Engineer: What makes this site hard to bind? I see a broad helical surface, mostly greasy, with charged residues of both signs around it. The target is the flagellar secretion chaperone FliS from Burkholderiales.
Target sequence: MTDKPLRHPPVTRSSKMYTSPTQRSVNAYTRQAMATRVAAATPHELIGMLFEGLQQSLLSAKGAIERGDIPAKGAAIGKAVRILDEGLRAALDPQGGELTENLRGLYDYCLRRLTEANLRNDAAIIDEVRGLLEPIADAWNQIRPQ
The binder is a 74-residue helical minibinder, and this is where it starts.
Starting binder sequence: SNEDLEEEIEAYKEALEELIEKRKELEEELEEKKEEGDKKKAKFLRELIVIYSLLIDIVEDKYEELVEELEENQ

Predicted complex (target, then binder):
């Protein structure tokens, strides 16, 4: 049994393989598939779910900025900051190598940019952060442990 | 369709319940490791509990979004 924090692997670029079942077939299994996913979640899958939640929070923040909804913007950016700082950044191995320290620096930068986006109501900063984090999330999902 | 949406809502509700139960199990294990003086394991459990708490919030937000969508289809 390991007692180490969850770890982030190196970044690589790749596309996902994805076959969409018919809409009826997918929805017929949604109730069982989601509960099973949570019940069987590995440390790798937990981090993947955090990336998914972070992406949704950033999209919500962008939408709120674009429609001028300040309370919704604050809530969405706050959630994104929590996921990034408390989930992803905190999960980096303190004794990780140069690549781990590069990820830490990137996450620190993104946190500062999100604070700026909140202060300035600047959706372009949200897009910048999404562009920086998307390759990381994609690489994470591609290197699924066997 | 509203039938498909209702099925998805139920799936998220079940996932939320499972996440909450897993967090409760981790919280109980954390208290055991603290009493044993196992600081390294306790630190790991605290970090994992934070991750589950974030996931609970994420899943709950999605659940509420789906419920609102169903209500708008009325």
């Amino acid at each position: 049994m390991t007692d180490k924090p969850l770890r982030h692997p190196p970044v690589t670029r790749s596309s996902k393989m994805y076959t969409s079942p018919t809409q009826r077939s997918v929805n017929a299994y949604t109730r069982q598939a989601m509960a099973t996913r949570v019940a069987a979640a590995t440390p790798h899958e937990l981090i993947g779910m955090l990336f998914e939640g972070l992406q949704q929070s950033l999209l919500s923040a962008k939408g709120a900025i674009e429609r001028g909804d300040i309370p919704a913007k604050g809530a969405a950016i706050g959630k994104a900051v929590r996921i990034l700082d408390e989930g992803l950044r905190a999960a980096l191995d303190p004794q990780g190598g140069e690549l781990t320290e590069n990820l830490r620096g990137l996450y620190d930068y993104c946190l500062r940019r999100l604070t700026e986006a909140n202060l300035r109501n600047d959706a372009a900063i949200i897009d910048e952060v999404r562009g920086l984090l998307e390759p990381i999330a994609d690489a994470w999902n591609q290197i699924r442990p066997q | 369709s509203n039938e498909d949406l209702e099925e998805e809502i139920e799936a998220y509700k079940e996932a939320l319940e499972e996440l909450i139960e897993k967090r409760k199990e981790l919280e109980e294990e954390l208290e055991e490791k603290k009493e044993e003086g196992d600081k390294k394991k306790a630190k790991f459990l605290r970090e994992l509990i934070v991750i589950y708490s974030l996931l609970i919030d994420i899943v709950e937000d999605k659940y509420e979004e789906l419920v609102e969508e169903l209500e708008e289809n009325q």

Analyst: The difficulty is to cover the oily surface while giving each nearby charge a partner it can tolerate. Binder helix 1 lies along target residues such as Arg31, Met34, Val38 and Ala39. Binder helix 2 covers Leu46, Leu50, Ile83 and Glu86, with target Lys79 and Arg82 close by. The structures and the effects on binding are all model predictions, not measurements, and any of them could be mistaken.

Engineer: Step one is tyrosine 12 to glutamine, on helix 1. What is at stake there?

Analyst: Binder Tyr12 lays its ring against target Met34. The edit is predicted to be neutral, so the working design stays as it is. Gln12 has no lasting contact with the target, and the binder settles in a slightly different position. Losing that one aromatic contact seems to cost little.

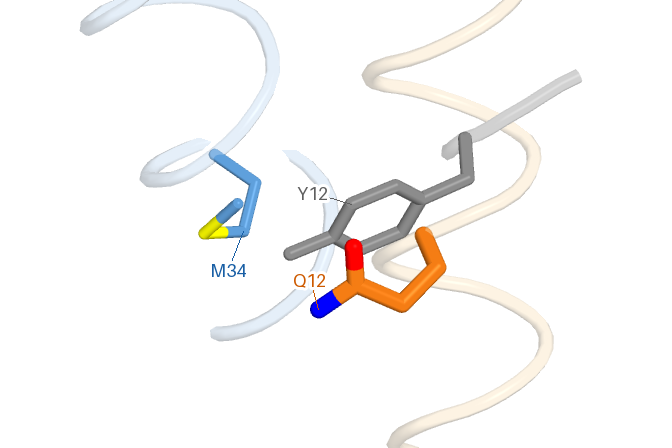
Tyrosine 12 to glutamine on the binder, near target Met34, with the old side chain in gray, the new one in orange and the target in blue. Dashes in these pictures mark polar contacts in a single prediction; some don't hold up in repeat predictions, and the text doesn't count them.

Engineer: The next step pairs two edits: glutamate 10 to glutamine on helix 1, and leucine 54 to methionine on helix 2.

Analyst: Binder Glu10 sits against target Arg31, while Leu54 nestles among target Leu50, Arg82, Ile83 and Glu86. Together the edits are predicted to be strongly deleterious, and neither is kept. The model no longer places the binder dependably, so there are no new contacts to read. Removing a negative charge beside Arg31 may be part of the harm, but the pair can't be separated here.

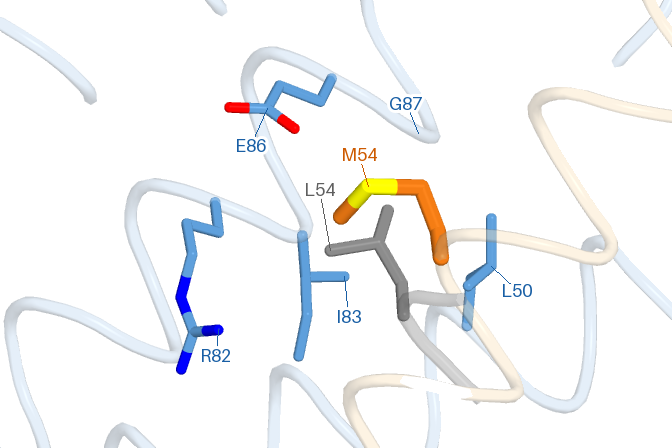
Leucine 54 to methionine on the binder, with target Leu50, Arg82, Ile83, Glu86 and Gly87.

Engineer: Now two more on helix 1: aspartate 4 to glutamate, and glutamate 14 to lysine. One keeps its charge and the other reverses it.

Analyst: Asp4 hydrogen-bonds to target Asn27, and Glu14 only grazes target Arg31 and Ala35. The pair is predicted to be harmless overall, which isn't enough to change the working design. Glu4 loses the steady contact with Asn27, and Lys14 just skims Ala35. Neither original contact looks essential, though two opposing effects could be hidden in the sum.

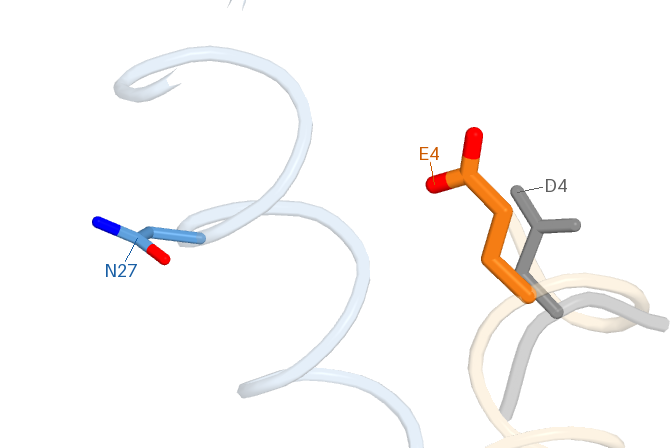
Aspartate 4 to glutamate on the binder, with target Asn27.

Engineer: Alanine 15 to isoleucine comes next, also on helix 1. Would a larger greasy side chain cover more of the surface?

Analyst: Ala15 rests on target Met34, so the surroundings are certainly oily. Even so, the step ranks far worse, and alanine stays. The model finds no dependable placement for the binder with Ile15. The likely reason is size: the helix may sit too close to the target here for a bulkier side chain.

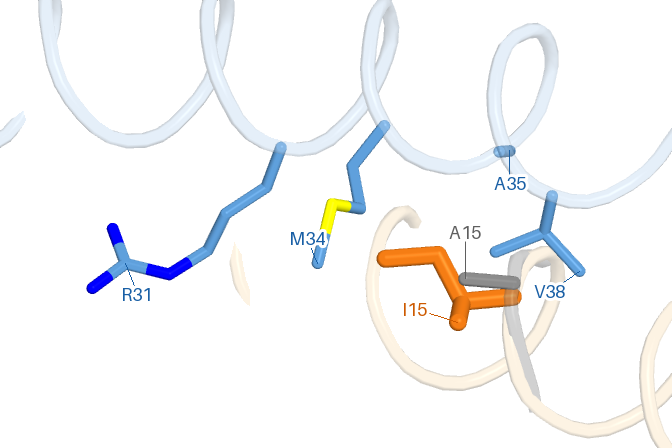
Alanine 15 to isoleucine on the binder, with target Arg31, Met34, Ala35 and Val38.

Engineer: Then a charge reversal on helix 1, lysine 22 to glutamate, together with leucine 48 to arginine on helix 2.

Analyst: The side chain of Lys22 hydrogen-bonds to the backbone of target Ala39 and also lies against that residue. Leu48 has a light touch on target Leu46. The prediction is neutral, and both edits are dropped. Glu22 holds no steady contact, Arg48 skims target Pro43, and the binder's position moves. One edit may be offsetting the other, so this step can't show what Lys22 is worth alone.

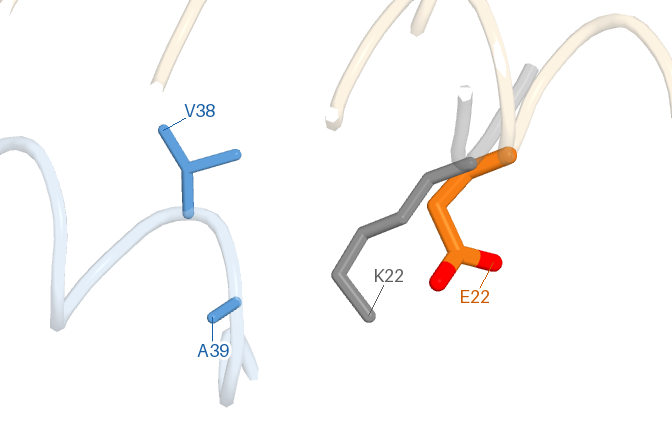
Lysine 22 to glutamate on the binder, with target Val38 and Ala39.

Engineer: Lysine 41 to histidine is a single edit, near the start of helix 2. Does Lys41 touch the target at all?

Analyst: Not steadily. The edit ranks about level with the working design, which is left unchanged. His41 makes no lasting contact either. The binder does shift, and Lys22 loses its hydrogen bond to the backbone of target Ala39. That loss brings no visible penalty, so the bond may add little in this setting.

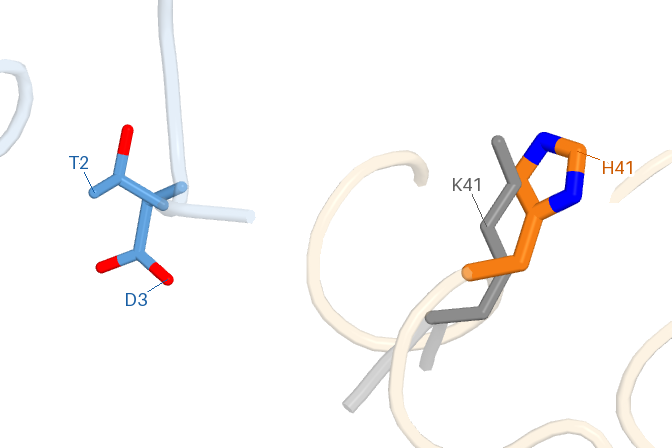
Lysine 41 to histidine on the binder, with target Thr2 and Asp3.

Engineer: Back to helix 1 for alanine 11 to lysine. What does the alanine face?

Analyst: It sits against target Arg31. Lysine there is predicted to be severely harmful, and the edit is rejected. The binder loses its dependable placement. The simplest inference is repulsion, since the edit brings a positive charge up to a target residue that is already positive.

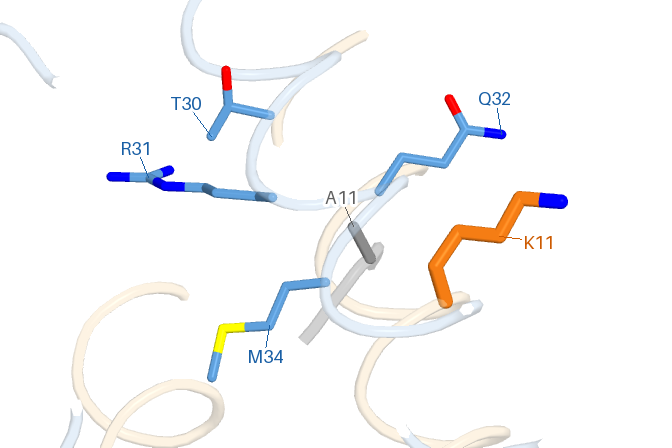
Alanine 11 to lysine on the binder, with target Thr30, Arg31, Gln32 and Met34.

Engineer: Position 12 again: tyrosine 12 to phenylalanine. This keeps the ring and removes only the hydroxyl.

Analyst: The starting contact is the same, Tyr12 against target Met34. The outcome is neutral once more, and tyrosine remains. Phe12 just grazes Met34 after a small shift of the binder. Since glutamine was also tolerated here, position 12 seems to be forgiving rather than dependent on an aromatic ring.

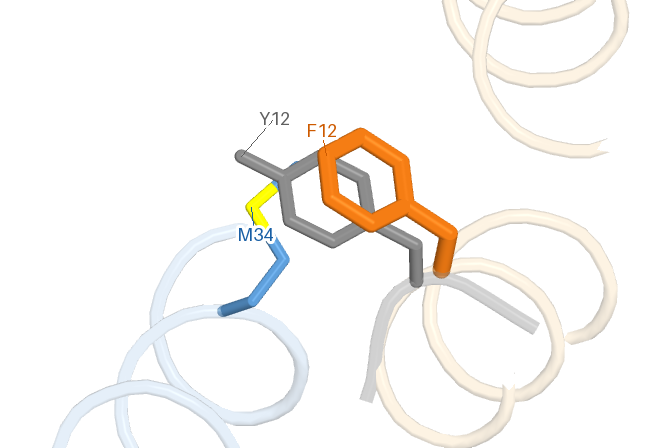
Tyrosine 12 to phenylalanine on the binder, with target Met34.

Engineer: What about alanine 11 to isoleucine? It adds bulk at position 11, but no charge.

Analyst: The comparison is again with Ala11 resting on target Arg31. This edit is predicted to be harmless, with no gain that would earn it a place in the working design. Ile11 still covers Arg31 and reaches target Met34 as well. Set beside the lysine result, this suggests that charge, more than size, is the problem at position 11.

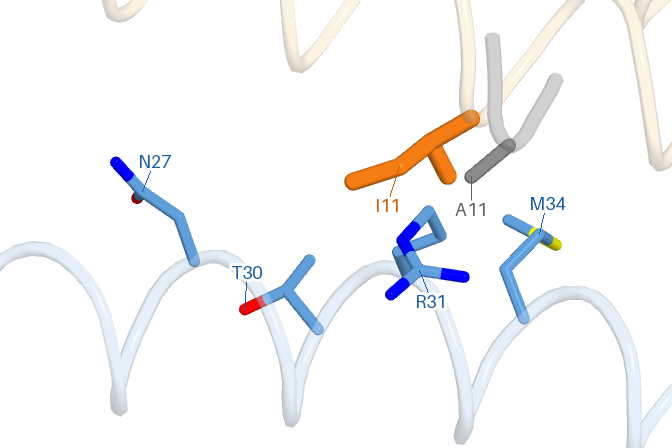
Alanine 11 to isoleucine on the binder, with target Asn27, Thr30, Arg31 and Met34.

Engineer: The next step has two edits on helix 2: lysine 40 to glycine, and aspartate 61 to glutamate.

Analyst: Lys40 has no steady contact with the target. Asp61 forms a salt bridge with target Lys79. The combination ranks worse, so both are discarded. Yet Glu61 keeps the salt bridge to Lys79, and Gly40 touches nothing, so the contacts don't account for the drop. Glycine tends to loosen helices, which is one possible cause, but the step doesn't isolate it.

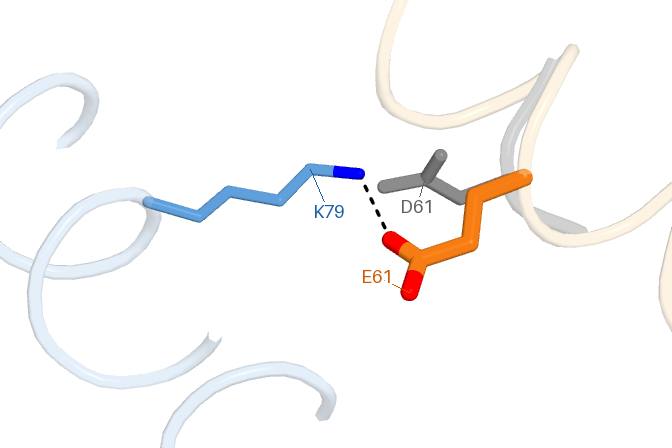
Aspartate 61 to glutamate on the binder, with target Lys79.

Engineer: Valine 50 to arginine, also on helix 2. Is there an acid nearby for the arginine to pair with?

Analyst: There is: Val50 lies against target Glu86. Still, the edit is predicted to be deleterious, and valine is retained. No trustworthy placement emerges for Arg50. Opposite charge alone evidently doesn't rescue the edit, and the much larger, polar side chain may simply suit this spot poorly.

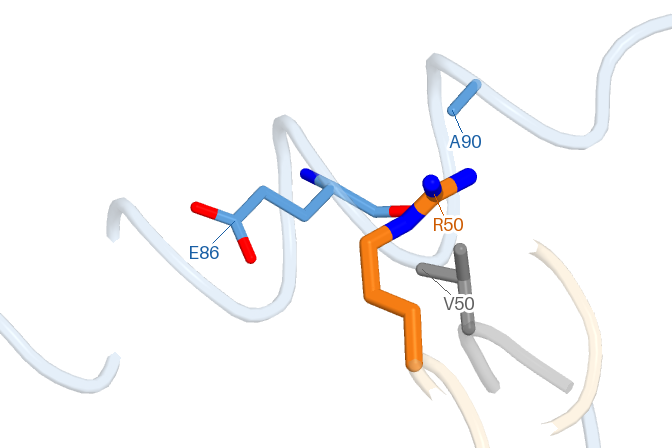
Valine 50 to arginine on the binder, with target Glu86 and Ala90.

Engineer: Now lysine 22 to leucine on helix 1, with leucine 55 to alanine on helix 2.

Analyst: Lys22 has its hydrogen bond to the backbone of target Ala39 and lies against that residue. Leu55 fills space against target Leu46, Met49 and Leu50. The pair ranks worse, and neither edit is carried forward. The binder's placement becomes unreliable. Trimming leucine to alanine leaves less oily surface to bury, a plausible contributor, though the change at 22 may share the blame.

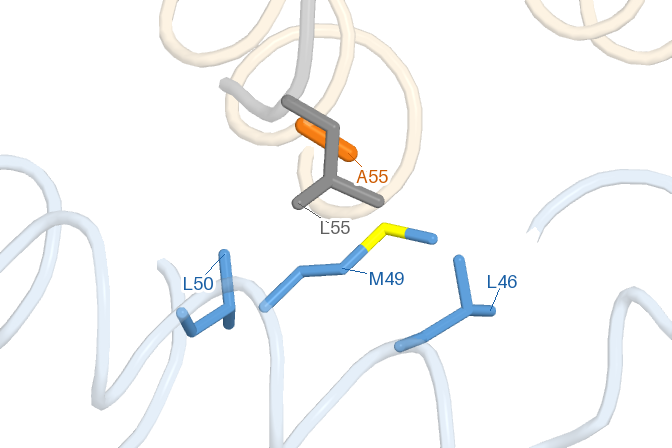
Leucine 55 to alanine on the binder, with target Leu46, Met49 and Leu50.

Engineer: Two helix 1 edits follow: glutamate 18 to isoleucine, and isoleucine 20 to lysine. One adds grease and the other removes it.

Analyst: Glu18 sits against target Val38 and Ala39, an oily place for a charged residue. Ile20 has no steady contact. Together they are predicted to be highly beneficial, and both enter the working design. Ile18 now covers target Ala35 as well as Val38 and Ala39, Lys20 still touches nothing, and the binder shifts. A greasy side chain among greasy neighbors is a sensible explanation, but the two edits came together, so the credit can't be assigned.

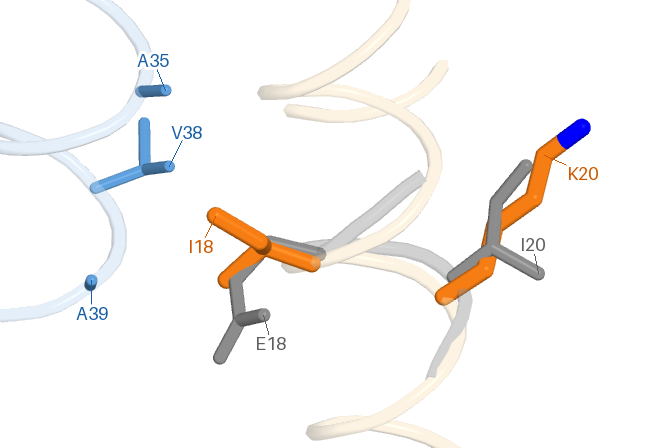
Glutamate 18 to isoleucine and isoleucine 20 to lysine on the binder, with target Ala35, Val38 and Ala39.

Engineer: With those two in place, the next step is alanine 15 to leucine on helix 1 and isoleucine 58 to leucine on helix 2.

Analyst: In the new working design, Ala15 touches target Met34 and Val38, and Ile58 rests on target Gly53 and Ile83. The result ranks far worse, and both edits are refused. The model again fails to place the binder dependably. Extra bulk at 15 is a reasonable suspect, given the earlier isoleucine result, but this step alone can't clear the change at 58.

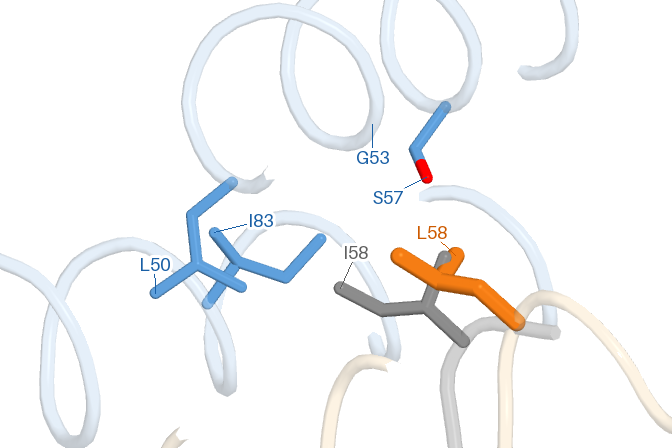
Isoleucine 58 to leucine on the binder, with target Leu50, Gly53, Ser57 and Ile83.

Engineer: Isoleucine 51 to asparagine puts a polar side chain on helix 2, where it faces the target. What does the isoleucine do there?

Analyst: It lies against target Leu50. The edit is predicted to be helpful, and Asn51 joins the working design. Asn51 contacts both Leu46 and Leu50 of the target, and the binder moves. Leu48 gains a contact with target Pro43, while Leu55 loses its contact with Leu50. With gains and losses together, the contacts don't clearly explain the improvement.

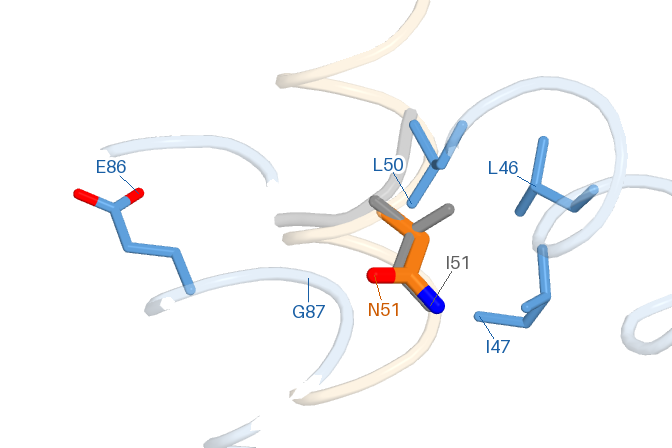
Isoleucine 51 to asparagine on the binder, with target Leu46, Ile47, Leu50, Glu86 and Gly87.

Engineer: Building on that, glutamate 47 to glutamine, on helix 2. It is nearly the same size, without the charge.

Analyst: Glu47 merely brushes target Ala90. The edit ranks better, so Gln47 is carried forward. Its side chain hydrogen-bonds to the backbone of target Glu86 and lies against Ala90 and Ala91. The binder also shifts, and Ala11 regains its contact with target Arg31. A likely reason is that a neutral side chain avoids setting a second negative charge near Glu86.

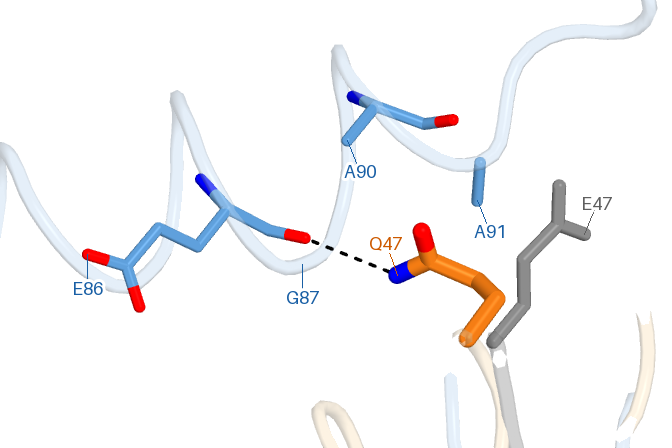
Glutamate 47 to glutamine on the binder, with target Glu86, Gly87, Ala90 and Ala91.

Engineer: Lysine 43 to arginine, on helix 2, keeps the positive charge. Does it have much to hold on to?

Analyst: Lys43 has only a faint contact with target Pro94. The edit is predicted to be neutral, and lysine stays. Arg43 does rest more firmly on Pro94, and Asn51 picks up a contact with target Gly87. More contact, then, doesn't guarantee a better prediction.

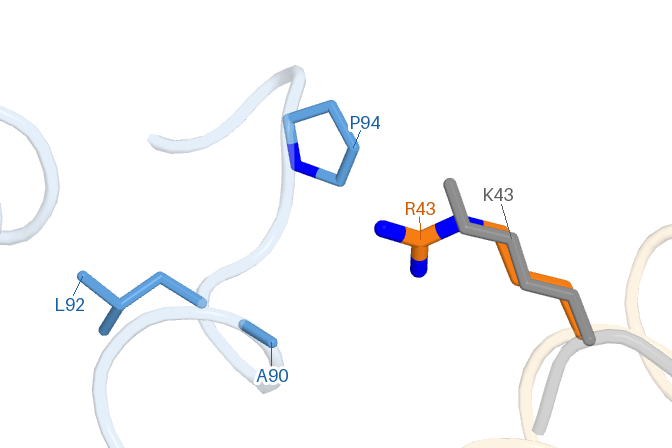
Lysine 43 to arginine on the binder, with target Ala90, Leu92 and Pro94.

Engineer: Lysine 43 to arginine again, this time with isoleucine 58 to leucine, both on helix 2.

Analyst: The starting contacts are Lys43 grazing target Pro94, and Ile58 against target Gly53 and Ile83. This pair also comes out level, and the working design is unchanged. Arg43 settles on Pro94, Leu58 keeps both of Ile58's contacts, and after a shift Phe44 reaches target Pro43. Leucine at 58 is evidently tolerable in this setting, which makes leucine at 15 the likelier culprit in the earlier failure, though the working design has changed since then.

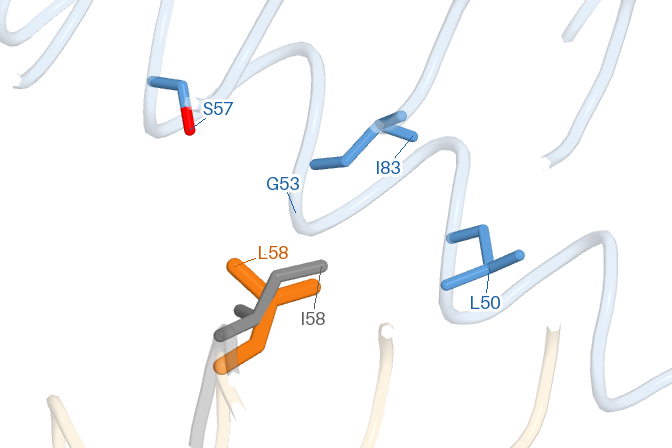
Isoleucine 58 to leucine on the binder, with target Leu50, Gly53, Ser57 and Ile83.

Engineer: Which design stands as the overall best, and how does it differ from the start?

Analyst: It is the one that carries Ile18, Lys20, Gln47 and Asn51, and it is predicted to be far better than the starting design.
Final binder sequence: SNEDLEEEIEAYKEALEILKEKRKELEEELEEKKEEGDKKKAKFLRQLIVNYSLLIDIVEDKYEELVEELEENQ

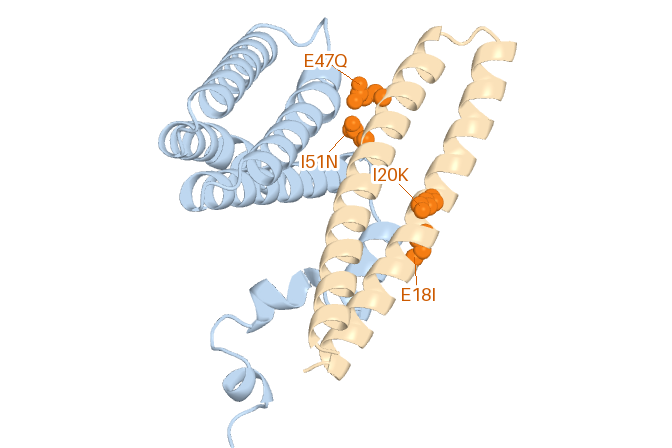
The whole final complex, with the target in pale blue, the binder in pale orange, and the side chains that differ from the start as orange spheres.

Engineer: So what does this target want from a binder?

Analyst: On helix 1, the predictions favor small or greasy, uncharged side chains facing the target. Position 11 accepts alanine or isoleucine beside target Arg31, but not lysine. Position 15 should stay alanine against Met34 and Val38: isoleucine fails alone, and leucine fails in a pair. Position 18 looks best as isoleucine over Ala35, Val38 and Ala39, with the caution that it arrived alongside Lys20. Position 12 is permissive.

Engineer: And helix 2?

Analyst: It carries much of the oily contact. Leu54 and Leu55 are worth keeping against the target's Leu46, Met49, Leu50 and Ile83, although each was changed only in a losing pair. Val50 suits its place by Glu86 better than arginine does. Ile58 covers Gly53 and Ile83, and leucine can probably stand in for it. Two polar side chains also earn their places: Gln47, which bonds to the backbone of Glu86, and Asn51, whose benefit is less well explained. Asp61 offers a salt bridge to Lys79, and replacing it with glutamate is untested on its own.

Engineer: What should a designer avoid?

Analyst: The predictions warn against positive charge next to Arg31, added bulk at position 15, and arginine at position 50. They also caution against counting contacts: several edits gain one without any predicted benefit. What they favor is a close oily fit, with polar groups only where the target has something to offer them.